# TetR/AcrR family transcriptional regulator (*Shewanella*): minibinder interface notes

Target, TetR/AcrR family transcriptional regulator from *Shewanella*: MTSTVEQILDSAESQIRIGGYNSFSVNDIATAINIKNSNIQQHFPEKADLAFAVVFRYRNQVNQALEQIERDYTNIEERLYHYASFFERAIILDNKICPCTMLGAEIDVLPSEIQTEVKQFFLDNISWLSKAIFSGKKDATLRSQQLIASLDGAALLSKLLGDPGIITQLIARFIKDSHR

Starting design, a 74-residue minibinder: SKDDLADLAHAYFVQMVKKGKIPIEEAVIKLRKMYAIIEENDKKELKKALEEVEKNGDKDIKKLAKKYLKEYIQ

Co-folded model of the target and the binder:
Amino acid sequence: MTSTVEQILDSAESQIRIGGYNSFSVNDIATAINIKNSNIQQHFPEKADLAFAVVFRYRNQVNQALEQIERDYTNIEERLYHYASFFERAIILDNKICPCTMLGAEIDVLPSEIQTEVKQFFLDNISWLSKAIFSGKKDATLRSQQLIASLDGAALLSKLLGDPGIITQLIARFIKDSHR
Amino acid sequence: SKDDLADLAHAYFVQMVKKGKIPIEEAVIKLRKMYAIIEENDKKELKKALEEVEKNGDKDIKKLAKKYLKEYIQ
């Protein structure tokens, strides 16, 4: 059972994944889920509140998933596979890029608190990768940044070129090279 | 650092939502305000915010709030 707030956030997240922050209005959300603008504004007075809530929820969802990967798998290769699979599934199942990557591409035109939340999302991921996958490496931060950049780039290319094999092959290469 | 303060604020409001203490839309509004306080380095408002976090946070959040009160306010 999905609450009104959850329906609003799901719709806004989908719109951000399609075209970013400036591609939709509160009215577009209201129309998409068949409710009044005033019902949305009761929960989220401004568009910036709504977009911030999307990032806040997504950041928490991803952090919970990362904690679960860490609990379920002690093997670094398995952790890497399950982390990378977020990007692969986004393309295979939805053909859409992650909302934080979309927002990151337009960072300079976002309200500052949304910029902060998006930045913190990527810092969370870098920190987790550094500790859970690249632990003990001198260049753990750089390896974490390289992995994220590569997965985002491969997801973009897979979508743009209509070829999910691009991200699938990239993931296979990272797993093969994970032993150094 | 501002990143450390922002991370603590986020963890606190995630805790509050998980425990059912406040709904997500209230957490969002309050967290946006706290990010602005951190960015502007408003020491008076930051002290008030960290004291709330110390009072109501779980063990780990409480410990960090105490640490940051000493490091950034005193």
């Amino acid at each position: 059972m999905t609450s009104t707030v959850e329906q609003i956030l799901d719709s806004a997240e989908s719109q951000i994944r399609i075209g970013g922050y400036n591609s939709f209005s509160v009215n577009d959300i209201a129309t998409a889920i068949n409710i009044k603008n005033s019902n949305i504004q009761q929960h989220f007075p401004e568009k910036a509140d709504l977009a911030f809530a999307v990032v806040f929820r997504y950041r928490n969802q991803v952090n919970q998933a990362l904690e679960q990967i860490e609990r379920d798998y002690t093997n670094i290769e398995e952790r890497l596979y399950h982390y990378a699979s977020f990007f692969e599934r986004a393309i295979i199942l939805d053909n859409k890029i992650c909302p934080c990557t979309m927002l990151g591409a337009e960072i300079d035109v976002l309200p500052s608190e949304i910029q902060t939340e998006v930045k913190q999302f990527f810092l969370d991921n870098i920190s987790w990768l550094s500790k859970a996958i690249f632990s003990g490496k001198k260049d753990a931060t750089l390896r974490s940044q390289q992995l994220i950049a590569s997965l985002d780039g491969a997801a973009l290319l897979s979508k743009l070129l209509g070829d999910p094999g691009i991200i699938t092959q990239l993931i296979a290469r990272f797993i093969k090279d994970s032993h150094r | 650092s501002k990143d450390d303060l922002a991370d603590l604020a986020h963890a606190y409001f995630v805790q509050m939502v998980k425990k059912g203490k406040i709904p997500i839309e209230e957490a969002v509004i309050k967290l946006r305000k706290m990010y602005a306080i951190i960015e502007e380095n408003d020491k008076k408002e930051l002290k008030k915010a960290l004291e709330e976090v110390e009072k109501n946070g779980d063990k780990d959040i409480k410990k960090l709030a105490k640490k940051y009160l000493k490091e950034y306010i005193q």

Every structure and every binding effect described here is a computational prediction, not a measurement.

## Helix 1 and the middle of helix 2

The first variant carries the mutations A6->G and R32->F, and it ranks far lower than the starting design. In that design, the binder's A6 on helix 1 touches the target's Q120. R32 on helix 2 lies against A48, F52 and E113 and forms salt bridges with D49 and E113. With both mutations in place, neither residue has a reliably predicted position. Phenylalanine has no charge to offer D49 and E113, which probably hurts, but the pair doesn't show how much G6 contributes. The starting design remains the best design so far.

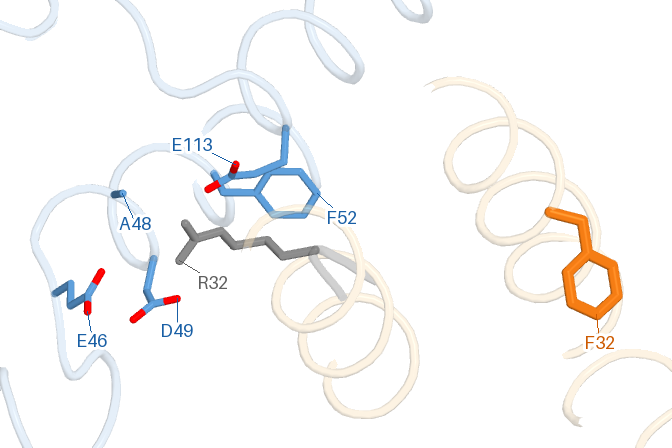
R32->F laid onto the earlier design's pose, with the old side chain gray, the new one orange, and target residues E46, A48, D49, F52 and E113 blue. Dashes in these pictures mark polar contacts in a single prediction; only those that persist from model to model count as bonds in the text.

I24->L and Y35->H come next, together on helix 2, and this variant also ranks far lower. I24 rests on the target's F56. Y35 touches F52, E113, T116 and E117 and hydrogen-bonds to R59 and E117. The prediction no longer places either residue with confidence. Histidine is smaller than tyrosine and may fill this site less well, though I24->L could share the blame. Neither mutation is kept.

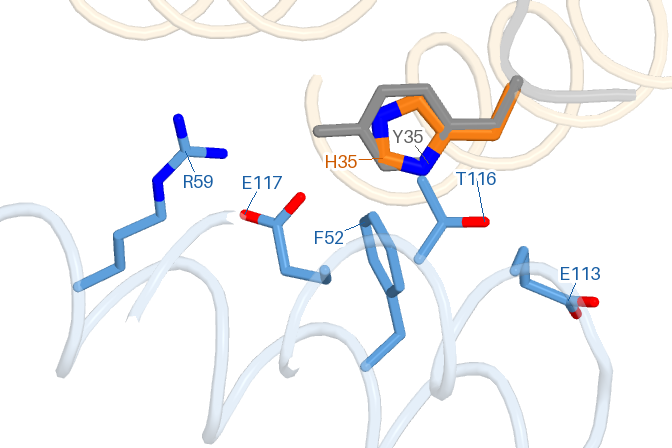
Y35->H beside target residues F52, R59, E113, T116 and E117.

A third variant pairs H10->W on helix 1 with R32->A on helix 2. It ranks far lower than the best design so far, which is still the starting one. H10 touches F56 and R59 and hydrogen-bonds to R59 and E117, while R32 has the salt bridges already described. Neither replacement gets a dependable position. Alanine is short and uncharged, so losing the pairing with D49 and E113 is a likely part of the cost; the effect of tryptophan can't be separated from it.

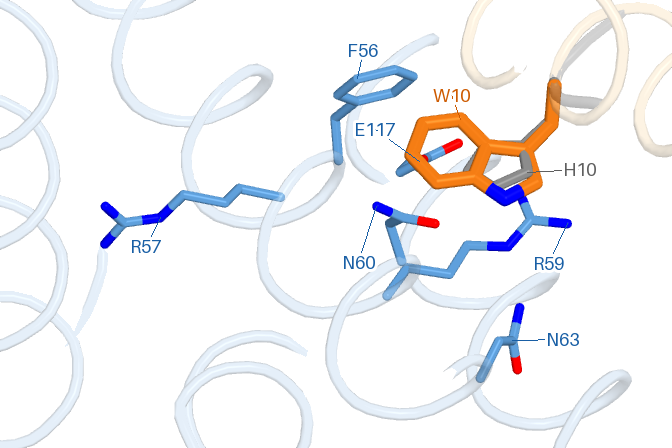
H10->W laid onto the earlier design's pose, near target residues F56, R57, R59, N60, N63 and E117.

## Y35, and helix 1 against F56

Y35->F is tried alone and ranks lower, though not drastically so. The ring still touches F52, E113, T116 and E117, but the hydrogen bonds to the target's R59 and E117 are gone. Since phenylalanine differs from tyrosine only by lacking the hydroxyl, the drop suggests that this polar group matters here. Y35 stays.

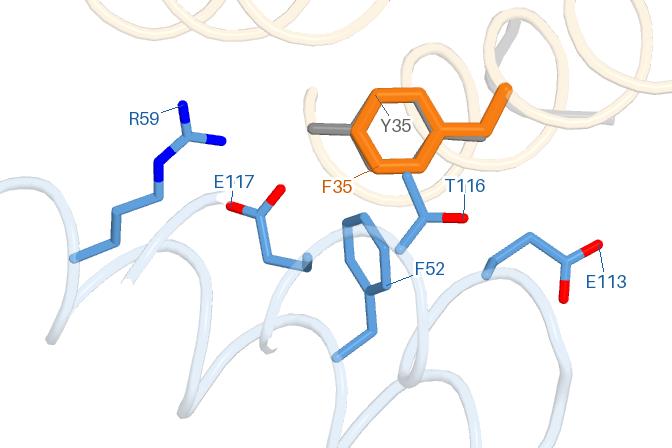
Y35->F beside target residues F52, R59, E113, T116 and E117.

With F13->A and V14->I, both on helix 1, the next variant ranks far lower. F13 only grazes the target's F56, while V14 sits against F56 and N60. After the change, the model is unsure where either residue goes. Alanine removes an aromatic ring near F56, which may weaken the nonpolar contact, but the two mutations can't be told apart. Both are dropped.

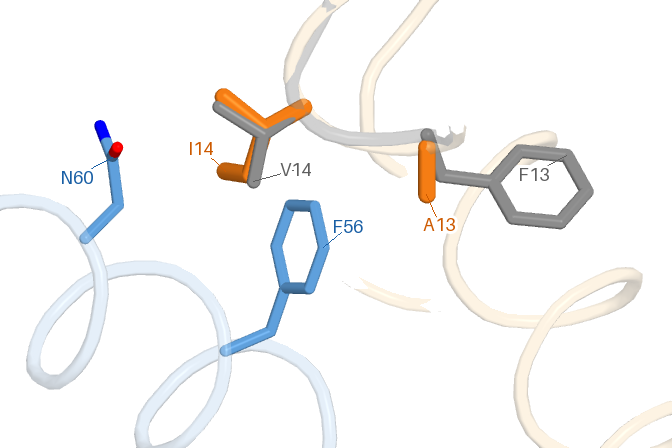
V14->I and F13->A near target residues F56 and N60.

## The later turns of helix 2, near S112

E39->L is a single mutation on helix 2, and it ranks far higher than the starting design. E39 has no steady contact with the target; L39 lies against S112. Elsewhere, D3 gains a hydrogen bond from its backbone to Q120, I29 reaches P45, and R32 adds a salt bridge with E46. One plausible reason is that the change removes a negative charge from a region where the target already presents E113. This variant becomes the best design so far, and L39 is carried forward.

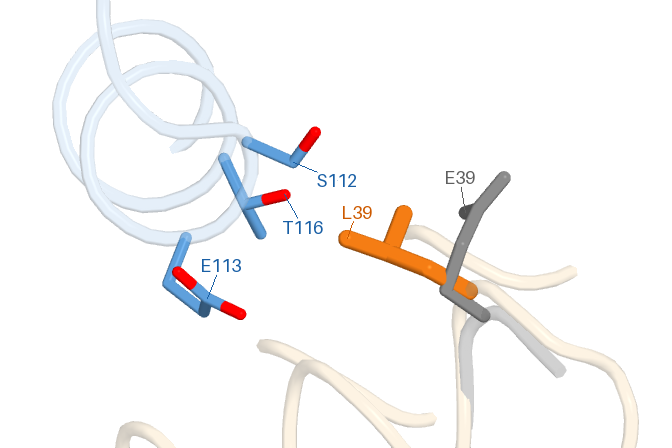
E39->L near target residues S112, E113 and T116.

Built on that design, a variant with R32->Y and A36->L ranks far lower. R32 now has salt bridges with E46, D49 and E113, besides its contacts with A48, F52 and E113; A36 makes only slight contact with E113. Neither new side chain is placed confidently. Tyrosine can form hydrogen bonds but lacks arginine's positive charge, a probable handicap among three acidic residues. What L36 adds to the loss is unclear.

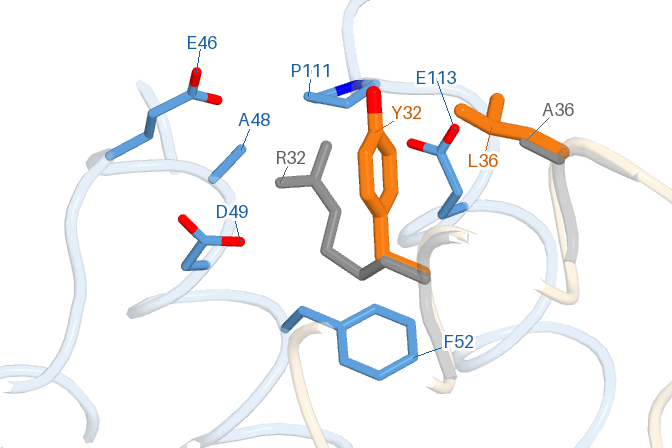
R32->Y and A36->L laid onto the earlier design's pose, near target residues E46, A48, D49, F52, P111 and E113.

## I24 and H10 around F56

I24->L, now tested by itself, leaves the ranking essentially unchanged. Leucine keeps the contact with F56 and also touches L9 and F44, while D3 loses a hydrogen bond to Q120. The gain and the loss may roughly cancel. Because the mutation is close to neutral here, Y35->H looks like the more likely culprit in the earlier pair, although that test was made before L39 was present. The best design so far keeps I24.

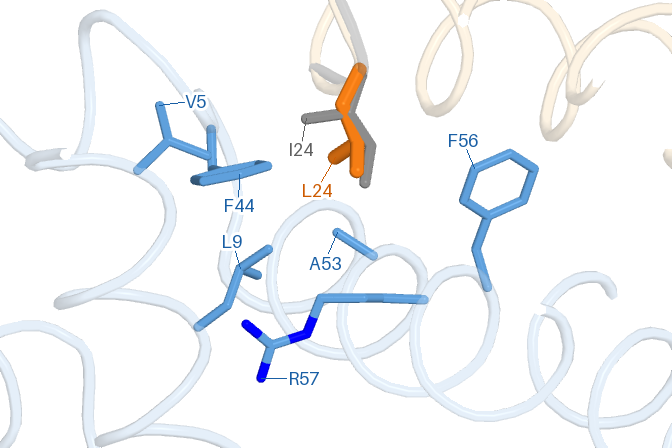
I24->L near target residues V5, L9, F44, A53, F56 and R57.

H10->F and V53->M, the latter on helix 3, give a variant that ranks lower. F10 still touches F56 and R59 and now reaches N60 and E117, but H10's hydrogen bonds to R59 and E117 disappear. V53 has no steady target contact before or after its change. D3 also loses its backbone hydrogen bond to Q120, V28 its contact with D49, and I29 its contact with P45. These losses may outweigh the wider contact of F10, but the pair doesn't reveal which mutation is responsible. Neither is retained.

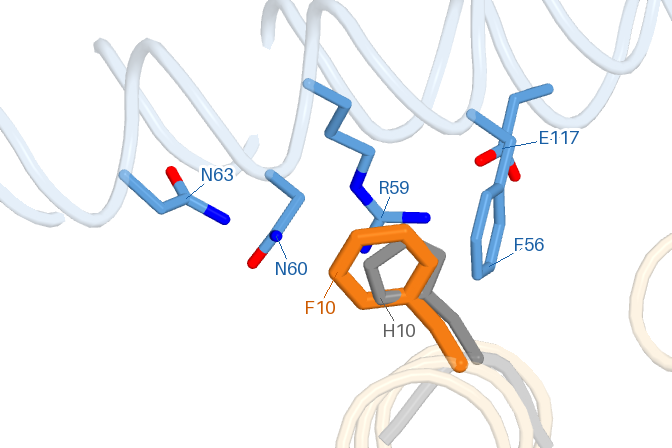
H10->F near target residues F56, R59, N60, N63 and E117.

## The start of helix 1, and helix 2 again

D3->H and A36->Y together rank far lower. D3 is a busy residue: it forms a salt bridge with the target's K119, hydrogen-bonds to Q120 and touches L123. A36 makes only light contact with E113. The model can't settle either replacement. Losing the negative charge opposite K119 is a reasonable explanation, with the caveat that Y36 changes at the same time. D3 and A36 both remain.

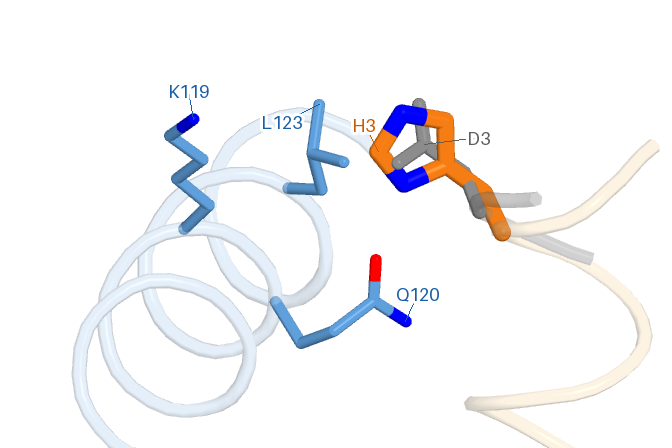
D3->H near target residues K119, Q120 and L123.

The variant with I24->F and R32->L ranks far lower as well. I24 starts out against F56, and R32 holds its salt bridges with E46, D49 and E113; afterward, neither site has a trustworthy position. Leucine is nonpolar and can't answer those acidic groups, which probably accounts for some of the drop. The share due to F24 is unknown.

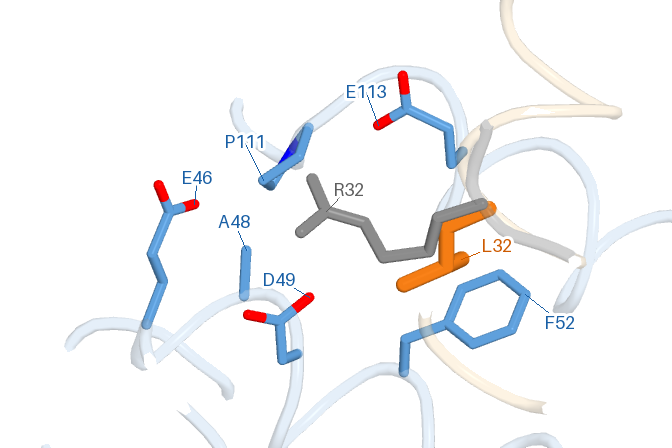
R32->L laid onto the earlier design's pose, near target residues E46, A48, D49, F52, P111 and E113.

A6->M, a lone mutation on helix 1, ranks far lower even though it adds a contact. Methionine touches T116 as well as Q120, but D3 loses its backbone hydrogen bond to Q120 and its contact with L123, and V28 loses D49. The larger side chain may crowd this spot and disturb its neighbors. The best design so far is still the one whose only change from the start is E39->L.

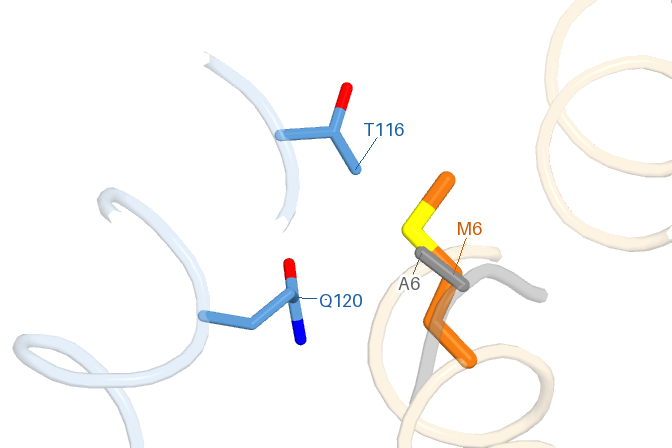
A6->M near target residues T116 and Q120.

## F56 on one side, H43 and F44 on the other

H10->F returns, this time with E25->P on helix 2, and the variant ranks higher. F10 again touches F56, R59, N60 and E117 without H10's hydrogen bonds. E25 had touched H43 and F44 and hydrogen-bonded to H43; P25 gives up that bond but adds V5 to its contacts. D3 loses its backbone hydrogen bond to Q120, and I24 its contact with F56. Nonpolar surface facing F56, V5 and F44 may compensate, though credit can't be divided between the two mutations. Both are carried forward in the new best design so far.

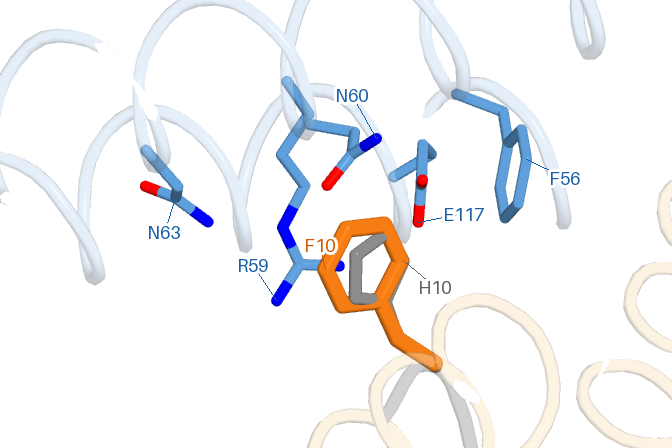
H10->F near target residues F56, R59, N60, N63 and E117.

A9->G and V14->Q, both on helix 1, produce another variant that ranks higher. Residue 9 has no steady target contact in either form. Q14 keeps V14's contacts with F56 and N60, and its side chain adds a hydrogen bond to the backbone of F56. F13 now rests on F56, and R32 also touches D49. The polar group on glutamine probably helps, but A9->G hasn't been tested separately. This becomes the best design so far, with both mutations kept.

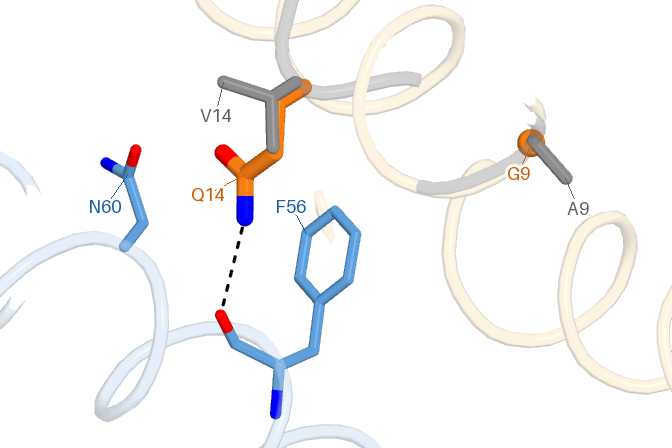
V14->Q and A9->G near target residues F56 and N60.

## The contact around F52, F56 and E113

R32->T and Y35->F, neighbors on helix 2, make a variant that ranks far lower. R32 has salt bridges with E46, D49 and E113, and Y35 has hydrogen bonds to R59 and E117. Both residues lose a confident placement. Threonine is short and uncharged, so it can't replace arginine's salt bridges. Y35->F alone was less damaging in an earlier design, which hints that T32 adds to the loss. Both original residues stay.

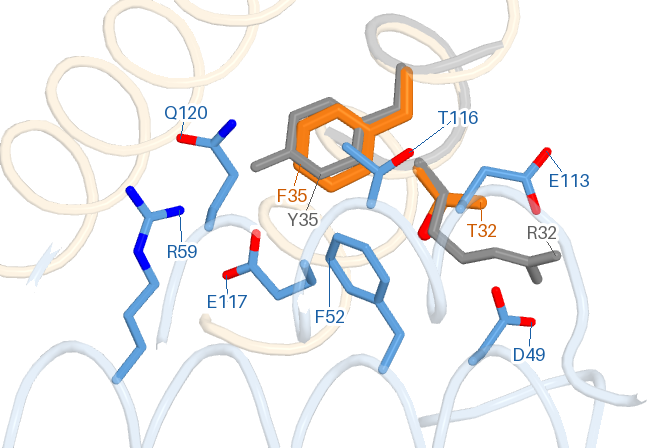
R32->T and Y35->F laid onto the earlier design's pose, near target residues D49, F52, R59, E113, T116, E117 and Q120.

F10->Q on helix 1 and L31->A on helix 2 also rank far lower as a pair. Q10 makes only glancing contact with F52, R59, E113, T116 and E117, whereas F10 sat firmly against F56, R59, N60 and E117. A31 keeps L31's contact with F52 but loses F56. D3 also gives up L123, and A6 gives up Q120. Less nonpolar surface around F56 is the likely problem, without a way to split it between the two.

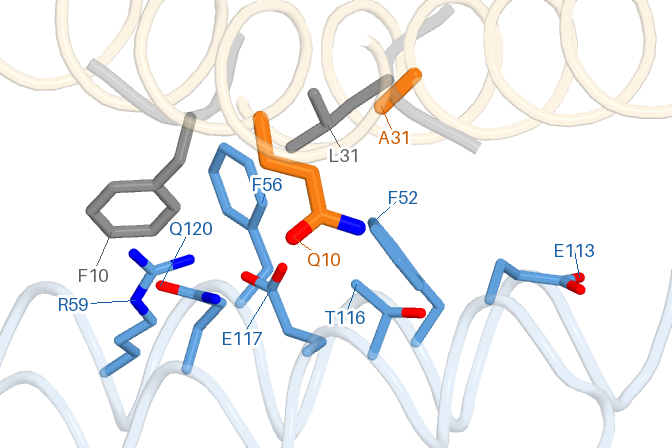
F10->Q and L31->A near target residues F52, F56, R59, E113, T116, E117 and Q120.

The variant with A27->D and V28->L, adjacent on helix 2, ranks far lower. A27 brushes F56, and V28 touches D49, F52, A53 and F56; neither replacement is positioned reliably. A charged aspartate is a poor match for the nonpolar ring of F56, which may explain part of the result. Whether L28 does harm by itself remains open.

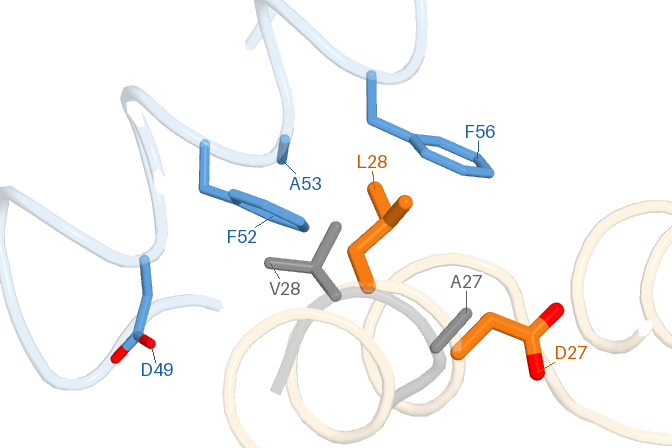
V28->L and A27->D near target residues D49, F52, A53 and F56.

Q14->Y and Y35->W, one on each helix, rank far lower too. Q14 has its hydrogen bond to the backbone of F56, and Y35 its bonds to R59 and E117. The model commits to no clear placement for either new side chain. Both replacements are bulkier, so crowding is possible, but the contacts don't settle the cause. The best design so far is unchanged.

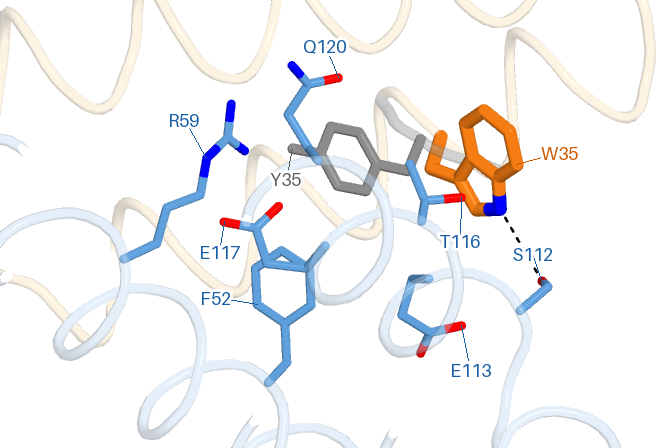
Y35->W near target residues F52, R59, S112, E113, T116, E117 and Q120.

## The overall best design

The overall best design combines A9->G, H10->F, V14->Q, E25->P and E39->L, and it ranks far higher than the starting design.

Final design: SKDDLADLGFAYFQQMVKKGKIPIPEAVIKLRKMYAIILENDKKELKKALEEVEKNGDKDIKKLAKKYLKEYIQ

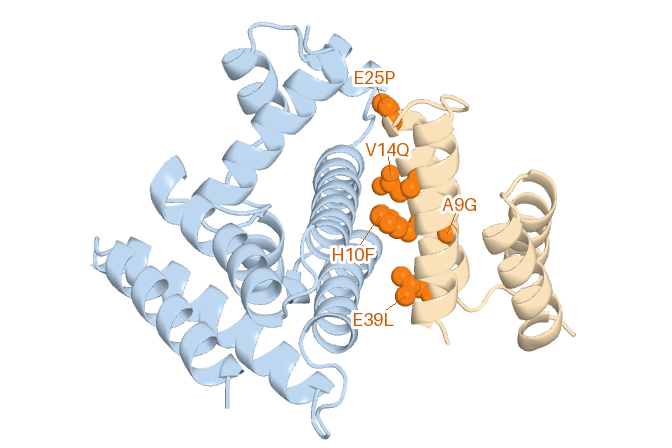
The whole final complex, with the target pale blue, the binder pale orange, and the side chains that differ from the start shown as orange spheres.

## What this target wants from a binder

The predictions favor a positively charged side chain at binder position 32, facing the target's E46, D49 and E113. Each of the five uncharged replacements ranks far lower, though always alongside another mutation. At position 35 they favor tyrosine, which combines an aromatic ring with a hydroxyl; removing only the hydroxyl lowers the rank, and the histidine and tryptophan variants, each with a second mutation, fall further.

F56 is the nonpolar center of the site. Phenylalanine at position 10 can suit it, but H10->F ranks lower with V53->M and higher with E25->P, so its own effect is unsettled. Glutamine at 14 looks favorable beside F56 and N60, again with a partner mutation. Isoleucine and leucine at 24 are about equal, and L31 and V28 appear worth keeping, although neither has been tested alone.

At the start of helix 1, the predictions favor a small residue at position 6, where methionine alone costs a great deal, and a negative charge at position 3 opposite K119, though that test is a paired one. On helix 2, leucine at 39 near S112 is the clearest gain, because it was tested by itself. Proline at 25 beside V5, H43 and F44 is promising but not isolated.

The main things to avoid are losing the charge at 32, trimming the polar group from Y35, and crowding A6. A new contact is not enough by itself: A6->M gains one and still ranks far lower as contacts elsewhere disappear.